# Reading a Nanobody Interface, One Swap at a Time

The target is an archaeal small ribosomal subunit protein, eS24. The binder is a nanobody, whose three CDR loops usually do most of the gripping. Numbering runs sequentially along each chain shown.

Target sequence: MELQIESKRYNPLLKRTEIHARIVHKRAATPSREDVRNLIASEFGVSKDLVIVHHIRTGFGWTVSKVYAKIYDTLEDLKRVEPEHILRKHGLIQEEVKEGV

Starting binder sequence: QVQLQESGGGLVQAGGSLRLSCAASGNFLSIWEMGWYRQAPGKERELVAGIDDRGYPNYADSVKGRFTISRDNAKNTVYLQMNSLKPEDTAVYYCAVDVDYDEGSYEPNIYWGQGTQVTVSS

Co-folded model of the target and the binder:
Amino acid sequence: MELQIESKRYNPLLKRTEIHARIVHKRAATPSREDVRNLIASEFGVSKDLVIVHHIRTGFGWTVSKVYAKIYDTLEDLKRVEPEHILRKHGLIQEEVKEGV
Amino acid sequence: QVQLQESGGGLVQAGGSLRLSCAASGNFLSIWEMGWYRQAPGKERELVAGIDDRGYPNYADSVKGRFTISRDNAKNTVYLQMNSLKPEDTAVYYCAVDVDYDEGSYEPNIYWGQGTQVTVSS
């Protein structure tokens, strides 16, 4: 699985780097959100806790996926900006078991 | 909103060659991926080959080494060079494209051609 960065831009207002990338994964299964987070964290030398993967779009034949991701400066910046459902998808908050209404 | 014009199908003897072409036109920003699927009678439609906007190709195992996909981004056209054709390559071949309507689009917008018959006689 190979990561190819298409663009990156630092957003100083939100204190994050915004990344458009491609992942070449041949005929292997579409990479999971966690696989992509680990790849991006490793590429940029940061904790995966700072990496948010918003979108993964897989192309024909399951060989290339387009990715939109964000790397925050701090976890506090991340938690301030990202909505709760995104934090949950990334395991940055615990899943809650709701009792009856 | 996207029109696909396929050409190049026909009847050919085993061991022969054909070249398929598909030109895309319409109201879109760019074409991310172009490719070919095929469907033989009584079988499910299967991917034959795909190629992304940077020229990275992908092939089904059954056609590797025999088929070559390419694209001309200036003409929004994808080509499939089919060499060493076998009777099992007989199918209707469908052009497919995945287009972007704006920068940073991550939603698929897939369009299909009408299909062109390829028949390989023994």

How does the starting design sit on the target? The model gives no dependable placement, so its contacts cannot be listed. None of what follows has been tested at the bench: structures and outcomes alike are computed predictions. Each variant is compared with the parent sequence, meaning the best design so far.

## 1. Aspartate in place of Ser105

In terms of binding, aspartate in place of Ser105, in CDR3, is predicted to be neither a gain nor a loss relative to the parent sequence, which stays as it was. The swap adds a negative charge, but neither version has a trustworthy placement, so no contact explains the result.

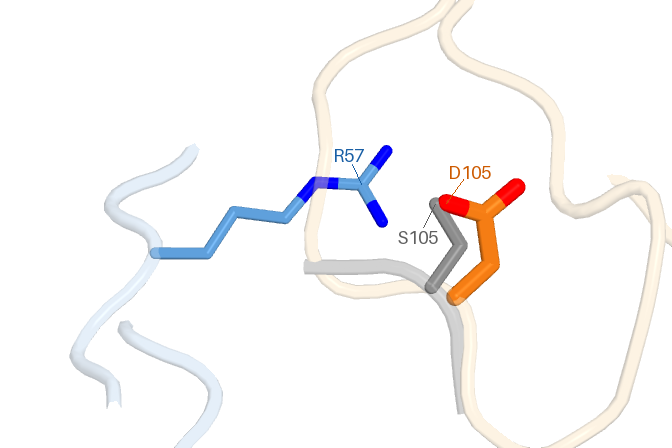
Aspartate in place of Ser105, with the old side chain gray, the new one orange and target residue Arg57 blue. These views use one predicted model apiece and draw its polar contacts as dashes; only those that persist from model to model count as bonds in the text.

## 2. Phenylalanine in place of Trp32, tyrosine in place of Gly104

In the event of phenylalanine in place of Trp32 (CDR1) and tyrosine in place of Gly104 (CDR3), affinity for the target will probably increase. Both swaps enter the parent sequence. A usable placement now appears: Phe32 rests against target residues Arg57, Gly59, Val64 and Lys66, and Tyr104 against target His20. Two added aromatic contacts may help, though the swaps came together and cannot be ranked.

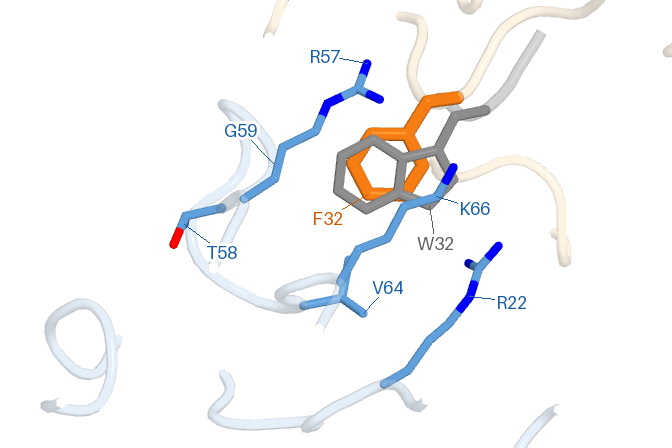
Phenylalanine in place of Trp32, near target residues Arg22, Arg57, Thr58, Gly59, Val64 and Lys66.

## 3. Threonine in place of Asp52

The variant with threonine in place of Asp52, in CDR2, binds the target much better, probably, and becomes the parent sequence. Asp52 made a salt bridge with target Arg22. Thr52 gives that up and touches target Val64 instead, where the binder's Tyr56 now settles too. A plausible reason is that threonine, small and uncharged, suits a neighboring valine better than a charged side chain does. This swap was made alone, so the large gain is its own.

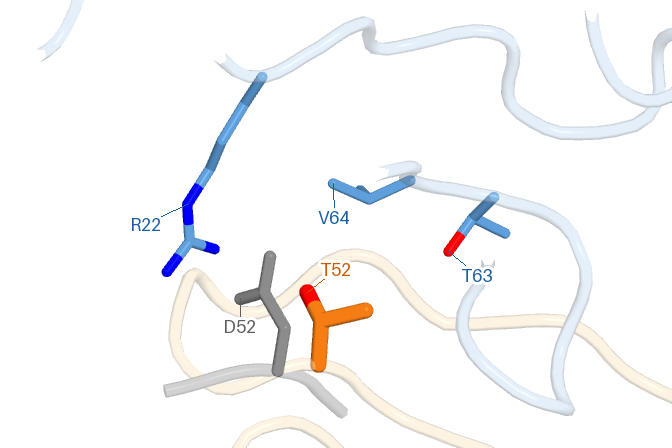
Threonine in place of Asp52, near target residues Arg22, Thr63 and Val64.

## 4. Swaps at Phe32, Thr52, Asp53 and Asp98

This variant has isoleucine in place of Phe32, glutamine in place of Thr52, serine in place of Asp53 and arginine in place of Asp98. Predicted binding verdict, all four in the binder: sharply worsened. The parent sequence is kept. In it, Phe32 and Thr52 cover target Val64, Asp53 pairs with target Arg22, and Asp98 pairs with target Arg57 while touching Phe60. The variant has no reliable placement. Arginine at 98 would probably repel Arg57, like charge against like, but no single swap can be blamed.

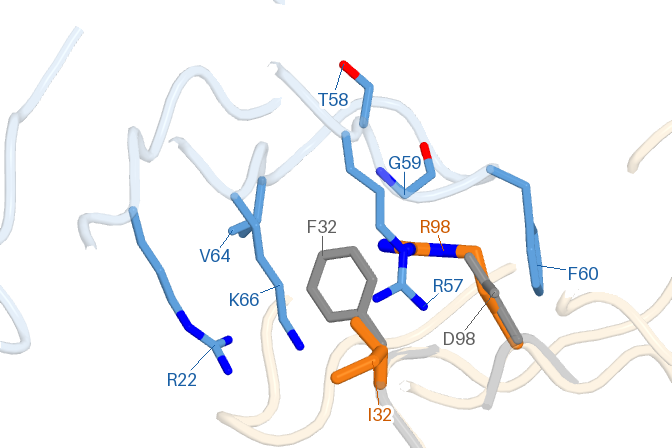
Arginine in place of Asp98 and isoleucine in place of Phe32, laid onto the earlier pose near target residues Arg22, Arg57, Thr58, Gly59, Phe60, Val64 and Lys66.

## 5. Swaps at Glu33, Thr52, Val97 and Glu107

Here phenylalanine stands in place of Glu33, isoleucine in place of Thr52, methionine in place of Val97 and aspartate in place of Glu107. In terms of binding, the combination is predicted to be a large step backward from the parent sequence, which is retained. Glu33, in CDR1, lies against target Gly59 and Phe60 and hydrogen-bonds to the backbone of Phe60 and Gly61. Val97 and Glu107, in CDR3, only graze the target. The placement is lost. Phenylalanine cannot replace glutamate's hydrogen bonds, which may matter, though four swaps are entangled.

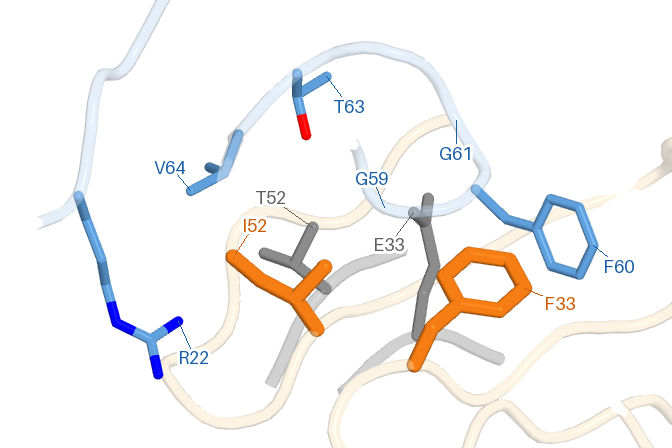
Phenylalanine in place of Glu33 and isoleucine in place of Thr52, near target residues Arg22, Gly59, Phe60, Gly61, Thr63 and Val64.

## 6. Alanine in place of Gly50, lysine in place of Tyr106

In the event of alanine in place of Gly50 (CDR2) and lysine in place of Tyr106 (CDR3), affinity for the target will probably decrease, and the parent sequence stands. Tyr106 hydrogen-bonds to target His20 and to the backbone of Val67, and also covers His55, Lys66 and Tyr68. Lys106 holds nothing steadily. Nearby, the backbone hydrogen bonds from Val99 and Ser105 to target Arg57 vanish, as does Tyr104's contact with His20. Ala50 does gain a firmer touch on target Phe60. Losing the aromatic ring at 106 is a likely cause, not a proven one.

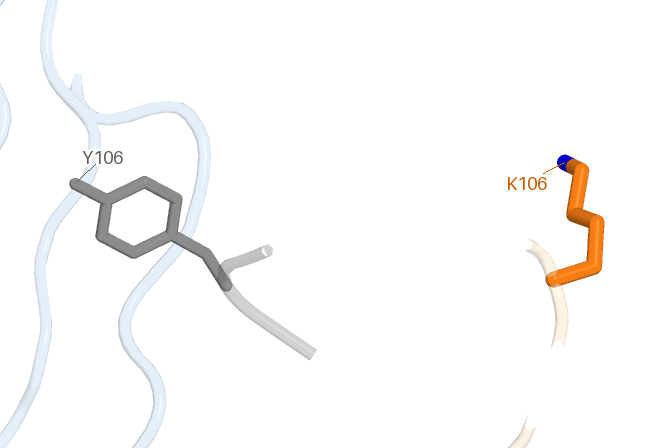
Lysine in place of Tyr106, with the old binder laid onto the new pose and no target residue close enough to be drawn.

## 7. Swaps at Arg54, Tyr56, Tyr106 and Glu107

This variant carries serine in place of Arg54, histidine in place of Tyr56, phenylalanine in place of Tyr106 and tyrosine in place of Glu107. It binds the target about equally, probably, so the parent sequence is unchanged. Arg54, in CDR2, bonds with target Gln4 and Glu6 but crowds the like-charged Arg22; Ser54 has only a glancing contact with Arg22. His56 keeps target Val24 and Val64. Phe106 loses tyrosine's hydrogen bonds yet still meets His55 and Tyr68, while Tyr107 gains His55. Losses and gains may simply offset.

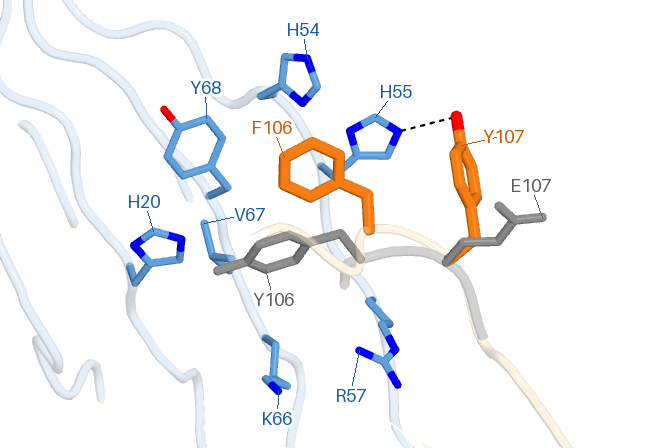
Phenylalanine in place of Tyr106 and tyrosine in place of Glu107, near target residues His20, His54, His55, Arg57, Lys66, Val67 and Tyr68.

## 8. Tyrosine in place of Phe32, tryptophan in place of Tyr56

Predicted binding verdict, tyrosine in place of Phe32 and tryptophan in place of Tyr56 in the binder: much worsened. The parent sequence holds. There, Phe32 sits on target Arg57, Gly59, Val64 and Lys66, and Tyr56 on Val24, Lys26 and Val64. Neither contact set survives in a dependable pose. Both replacements are aromatic, so a ring alone seems not to be enough; extra size or polarity may be poorly tolerated at one site or both.

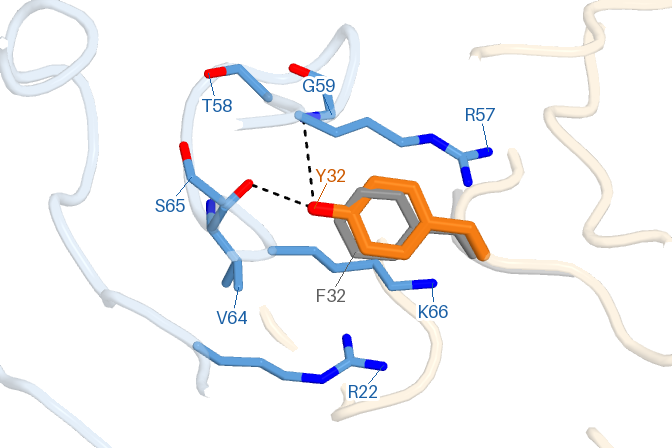
Tyrosine in place of Phe32, near target residues Arg22, Arg57, Thr58, Gly59, Val64, Ser65 and Lys66.

## 9. Swaps at Leu29, Asp102, Glu103 and Ser105

The edits are tyrosine in place of Leu29 (CDR1) and, in CDR3, glutamate in place of Asp102, proline in place of Glu103 and aspartate in place of Ser105. In terms of binding, the set is predicted to be an improvement over the parent sequence, and all four swaps are carried forward. Positions 29, 102 and 103 touch nothing steadily before or after, and residue 105 keeps its backbone hydrogen bond to target Arg57. The contacts therefore do not explain the gain, and credit cannot be divided.

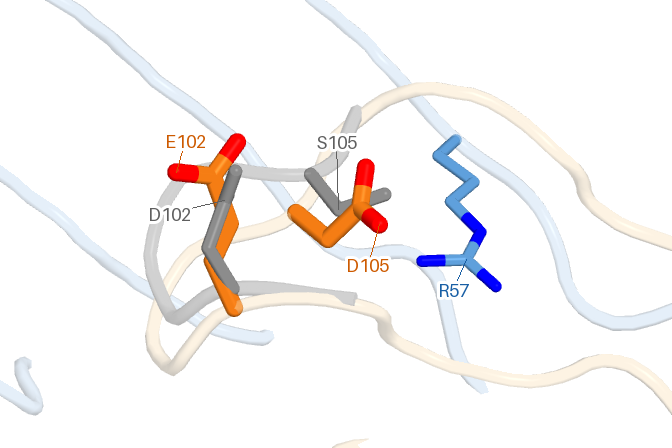
Aspartate in place of Ser105 and glutamate in place of Asp102, near target residue Arg57.

## 10. Leucine in place of Glu33, glutamate in place of Asp105

In the event of leucine in place of Glu33 and glutamate in place of Asp105, affinity for the target will probably decrease by a wide margin. The parent sequence remains. Leu33 still covers target Gly59 and Phe60 and adds Trp62, but Glu33's hydrogen bonds to the backbone of Phe60 and Gly61 are gone. Glu105 keeps the backbone bond to Arg57, while binder Asn58 loses target Arg27. The missing polar bonds at 33 are the likeliest reason, since greasy contact there even grows.

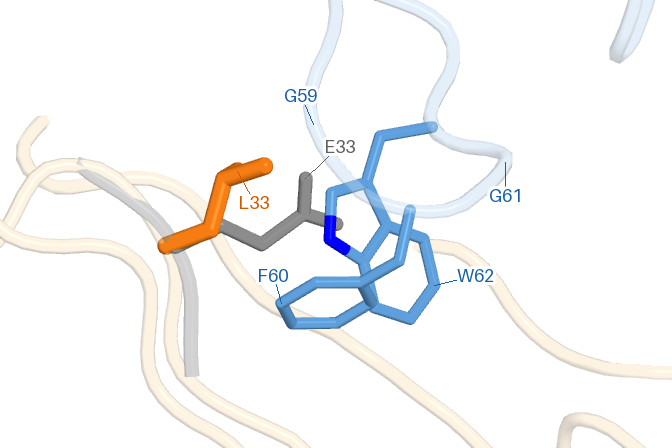
Leucine in place of Glu33, near target residues Gly59, Phe60, Gly61 and Trp62.

## 11. Phenylalanine in place of Arg54, aspartate in place of Tyr56

The variant with phenylalanine in place of Arg54 and aspartate in place of Tyr56 binds the target worse, probably, and is set aside. Phe54 still covers target Arg22 but loses the bonds to Gln4 and Glu6. Asp56 keeps Val64 and drops Val24. A charged side chain is a poor match for valines, which may contribute.

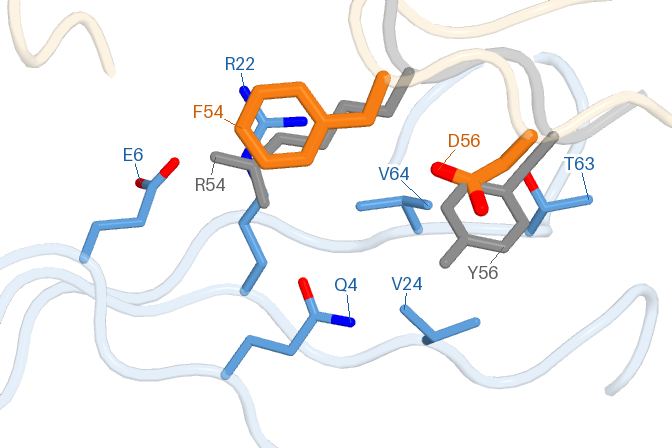
Aspartate in place of Tyr56 and phenylalanine in place of Arg54, near target residues Gln4, Glu6, Arg22, Val24, Thr63 and Val64.

## 12. Asparagine in place of Phe32, proline in place of Tyr104

Predicted binding verdict, asparagine in place of Phe32 and proline in place of Tyr104 in the binder: badly worsened. The parent sequence is kept, with Phe32 over target Arg22, Gly59, Val64 and Lys66, and Tyr104 on His20. The variant has no trustworthy placement. Both swaps remove an aromatic ring, a probable but unseparated cause.

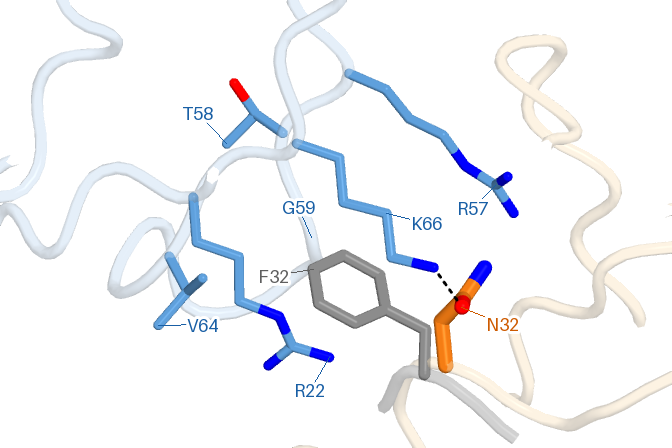
Asparagine in place of Phe32, near target residues Arg22, Arg57, Thr58, Gly59, Val64 and Lys66.

## 13. Glutamine in place of Ala96

In terms of binding, glutamine in place of Ala96, in CDR3, is predicted to be a step backward from the parent sequence, which stays. Both side chains touch target Phe60, so contact alone does not separate them. Glutamine's greater size and polarity may suit the phenylalanine less well.

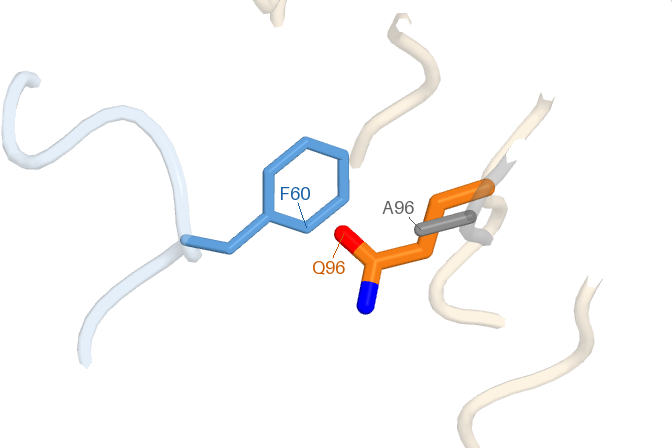
Glutamine in place of Ala96, near target residue Phe60.

## 14. Swaps at Asp53, Tyr56, Tyr104 and Asp105

This variant has glycine in place of Asp53, histidine in place of Tyr56, aspartate in place of Tyr104 and tyrosine in place of Asp105. In the event of all four, affinity for the target will probably decrease greatly, and the parent sequence is retained. Gly53 loses the salt bridge with target Arg22. His56 still covers Val24 and Val64, Asp104 still meets His20, and Tyr105 adds a backbone bond to Lys66 beside the one to Arg57. The lost charge pair is the clearest deficit, though not an isolated one.

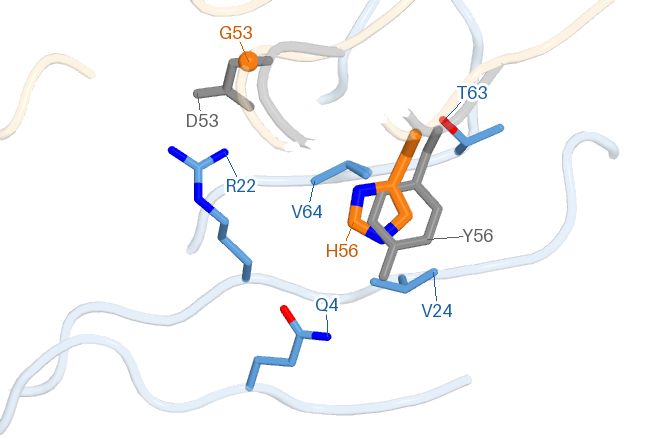
Histidine in place of Tyr56 and glycine in place of Asp53, near target residues Gln4, Arg22, Val24, Thr63 and Val64.

## 15. Isoleucine in place of Ala96, phenylalanine in place of Tyr106

The variant with isoleucine in place of Ala96 and phenylalanine in place of Tyr106 binds the target worse, probably; the parent sequence stands. Ile96 still touches target Phe60, but the binder's framework Tyr37 no longer does. Phe106 keeps His55 and Tyr68 while losing both hydrogen bonds. Bulk at 96 and the missing hydroxyl at 106 are both plausible reasons.

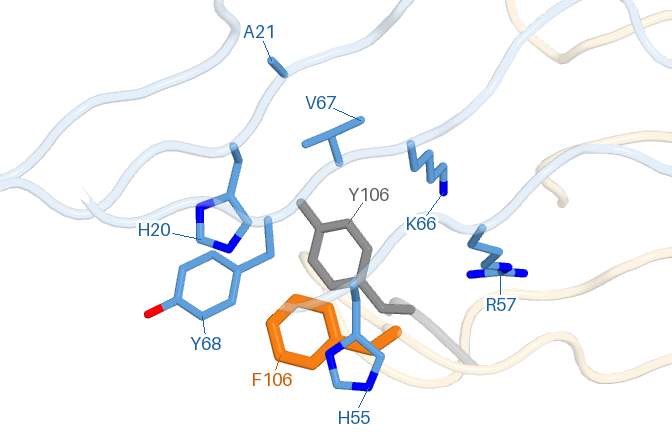
Phenylalanine in place of Tyr106, near target residues His20, Ala21, His55, Arg57, Lys66, Val67 and Tyr68.

## 16. Glycine in place of Asn58 and of Tyr104

Predicted binding verdict, glycine in place of both Asn58 (CDR2) and Tyr104 in the binder: worsened. The parent sequence is unchanged. Asn58 lies on target Arg27 and Thr63 and hydrogen-bonds to the backbone of Gly61; Tyr104 covers His20. Glycine, with no side chain to offer, leaves only light touches at both places.

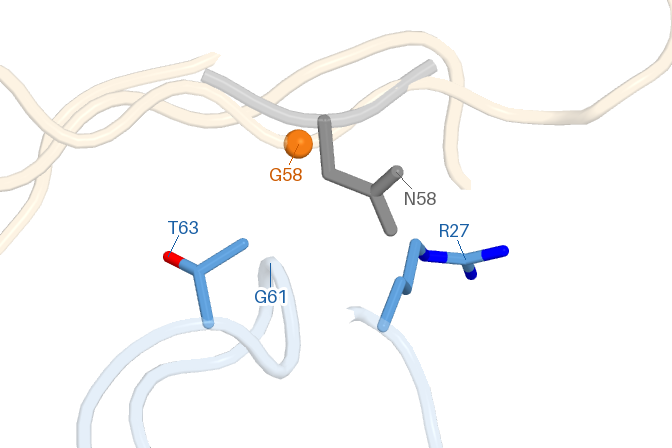
Glycine in place of Asn58, near target residues Arg27, Gly61 and Thr63.

## 17. Swaps at Phe32, Glu33, Asp98 and Val99

The edits are tyrosine in place of Phe32, methionine in place of Glu33, isoleucine in place of Asp98 and alanine in place of Val99. In terms of binding, the set is predicted to be a large step backward from the parent sequence, which is kept. No reliable pose remains. Two negative charges disappear, including Asp98's partner role to target Arg57, which probably hurts, but the swaps cannot be separated.

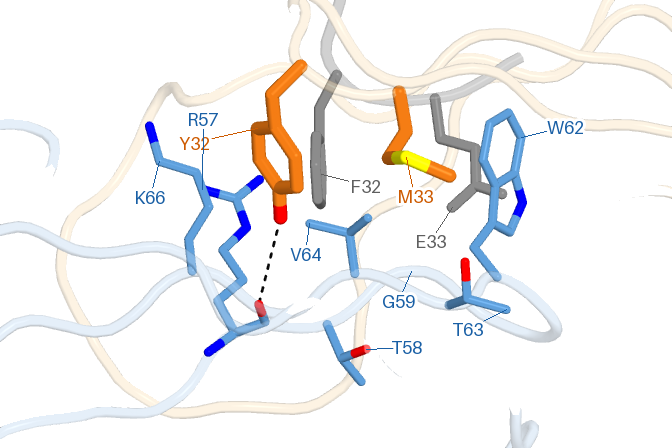
Tyrosine in place of Phe32 and methionine in place of Glu33, near target residues Arg57, Thr58, Gly59, Trp62, Thr63, Val64 and Lys66.

## 18. Swaps at Thr52, Arg54, Asp100 and Tyr106

Here methionine stands in place of Thr52, lysine in place of Arg54, tryptophan in place of Asp100 and isoleucine in place of Tyr106. In the event of this combination, affinity for the target will probably fall sharply, so the parent sequence remains. Asp100, in CDR3, makes salt bridges with target Arg57 and Lys66, which uncharged tryptophan cannot do. That is one likely reason among several, as the whole placement is lost.

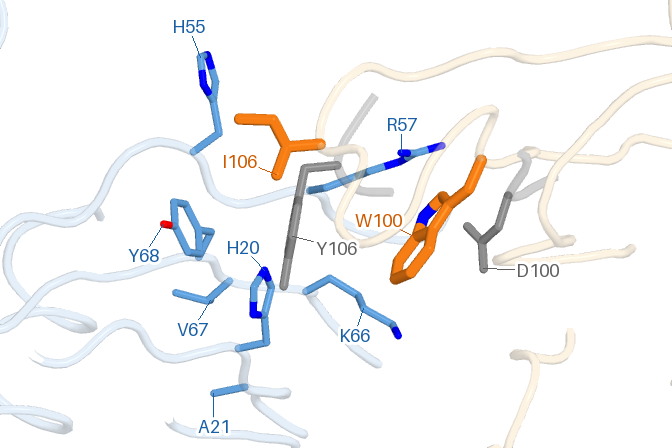
Isoleucine in place of Tyr106 and tryptophan in place of Asp100, near target residues His20, Ala21, His55, Arg57, Lys66, Val67 and Tyr68.

## 19. Threonine in place of Val99

The variant with threonine in place of Val99, in CDR3, binds the target about equally, probably, and the parent sequence is not replaced. The hydrogen bond to target Arg57 comes from the backbone at 99 and persists, which may be why the side chain matters little. Binder Pro108 also gains contact with Arg57.

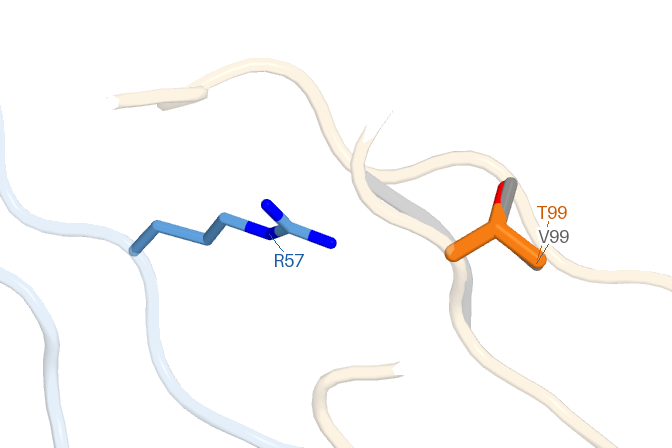
Threonine in place of Val99, near target residue Arg57.

## The best design and what this target wants

The best design is the parent sequence formed in variant 9, predicted to be far better than the start.

Final binder sequence: QVQLQESGGGLVQAGGSLRLSCAASGNFYSIFEMGWYRQAPGKERELVAGITDRGYPNYADSVKGRFTISRDNAKNTVYLQMNSLKPEDTAVYYCAVDVDYEPYDYEPNIYWGQGTQVTVSS

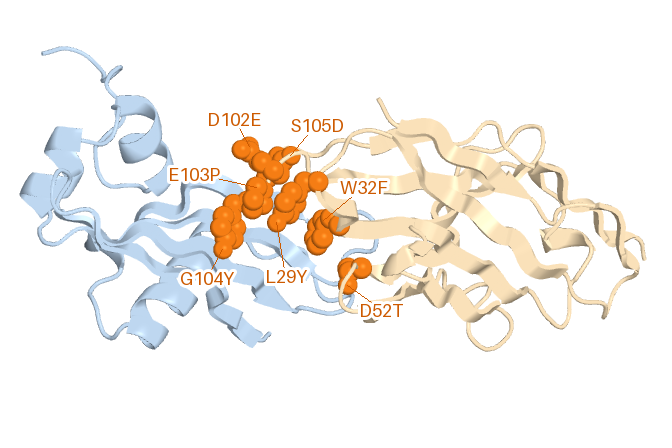
The whole final complex, with the target pale blue, the binder pale orange and the side chains that differ from the start shown as orange spheres.

The target offers a basic patch (Arg22, Arg27, Arg57, Lys66) beside greasy and aromatic spots (Val24, Phe60, Val64, Tyr68). The predictions favor acids facing the basic patch: Asp53 toward Arg22, and Asp98 and Asp100 toward Arg57. Every variant lacking one of them fared far worse, though always with other swaps present. Acid is not welcome everywhere, since replacing Asp52 with threonine gave a large gain by itself.

Position 32 favors phenylalanine; isoleucine, tyrosine and asparagine all appeared in variants that fell far behind. Glu33 seems valued for its hydrogen bonds to the target's backbone, which phenylalanine, leucine and methionine cannot supply. Position 96 favors small alanine, and Asn58 appears better than glycine. Tyr106 looks best kept: phenylalanine was tolerated in one combination but not in another, and lysine and isoleucine appeared only in losing ones. Tyr104 likewise outlasted proline, aspartate and glycine. Positions 54 and 56 are less clear, as serine and histidine there passed together in one variant. Position 99 works through its backbone and tolerates threonine.

What to avoid, then, is positive charge facing the arginines, bulk at 96, and loss of the polar bonds at 33.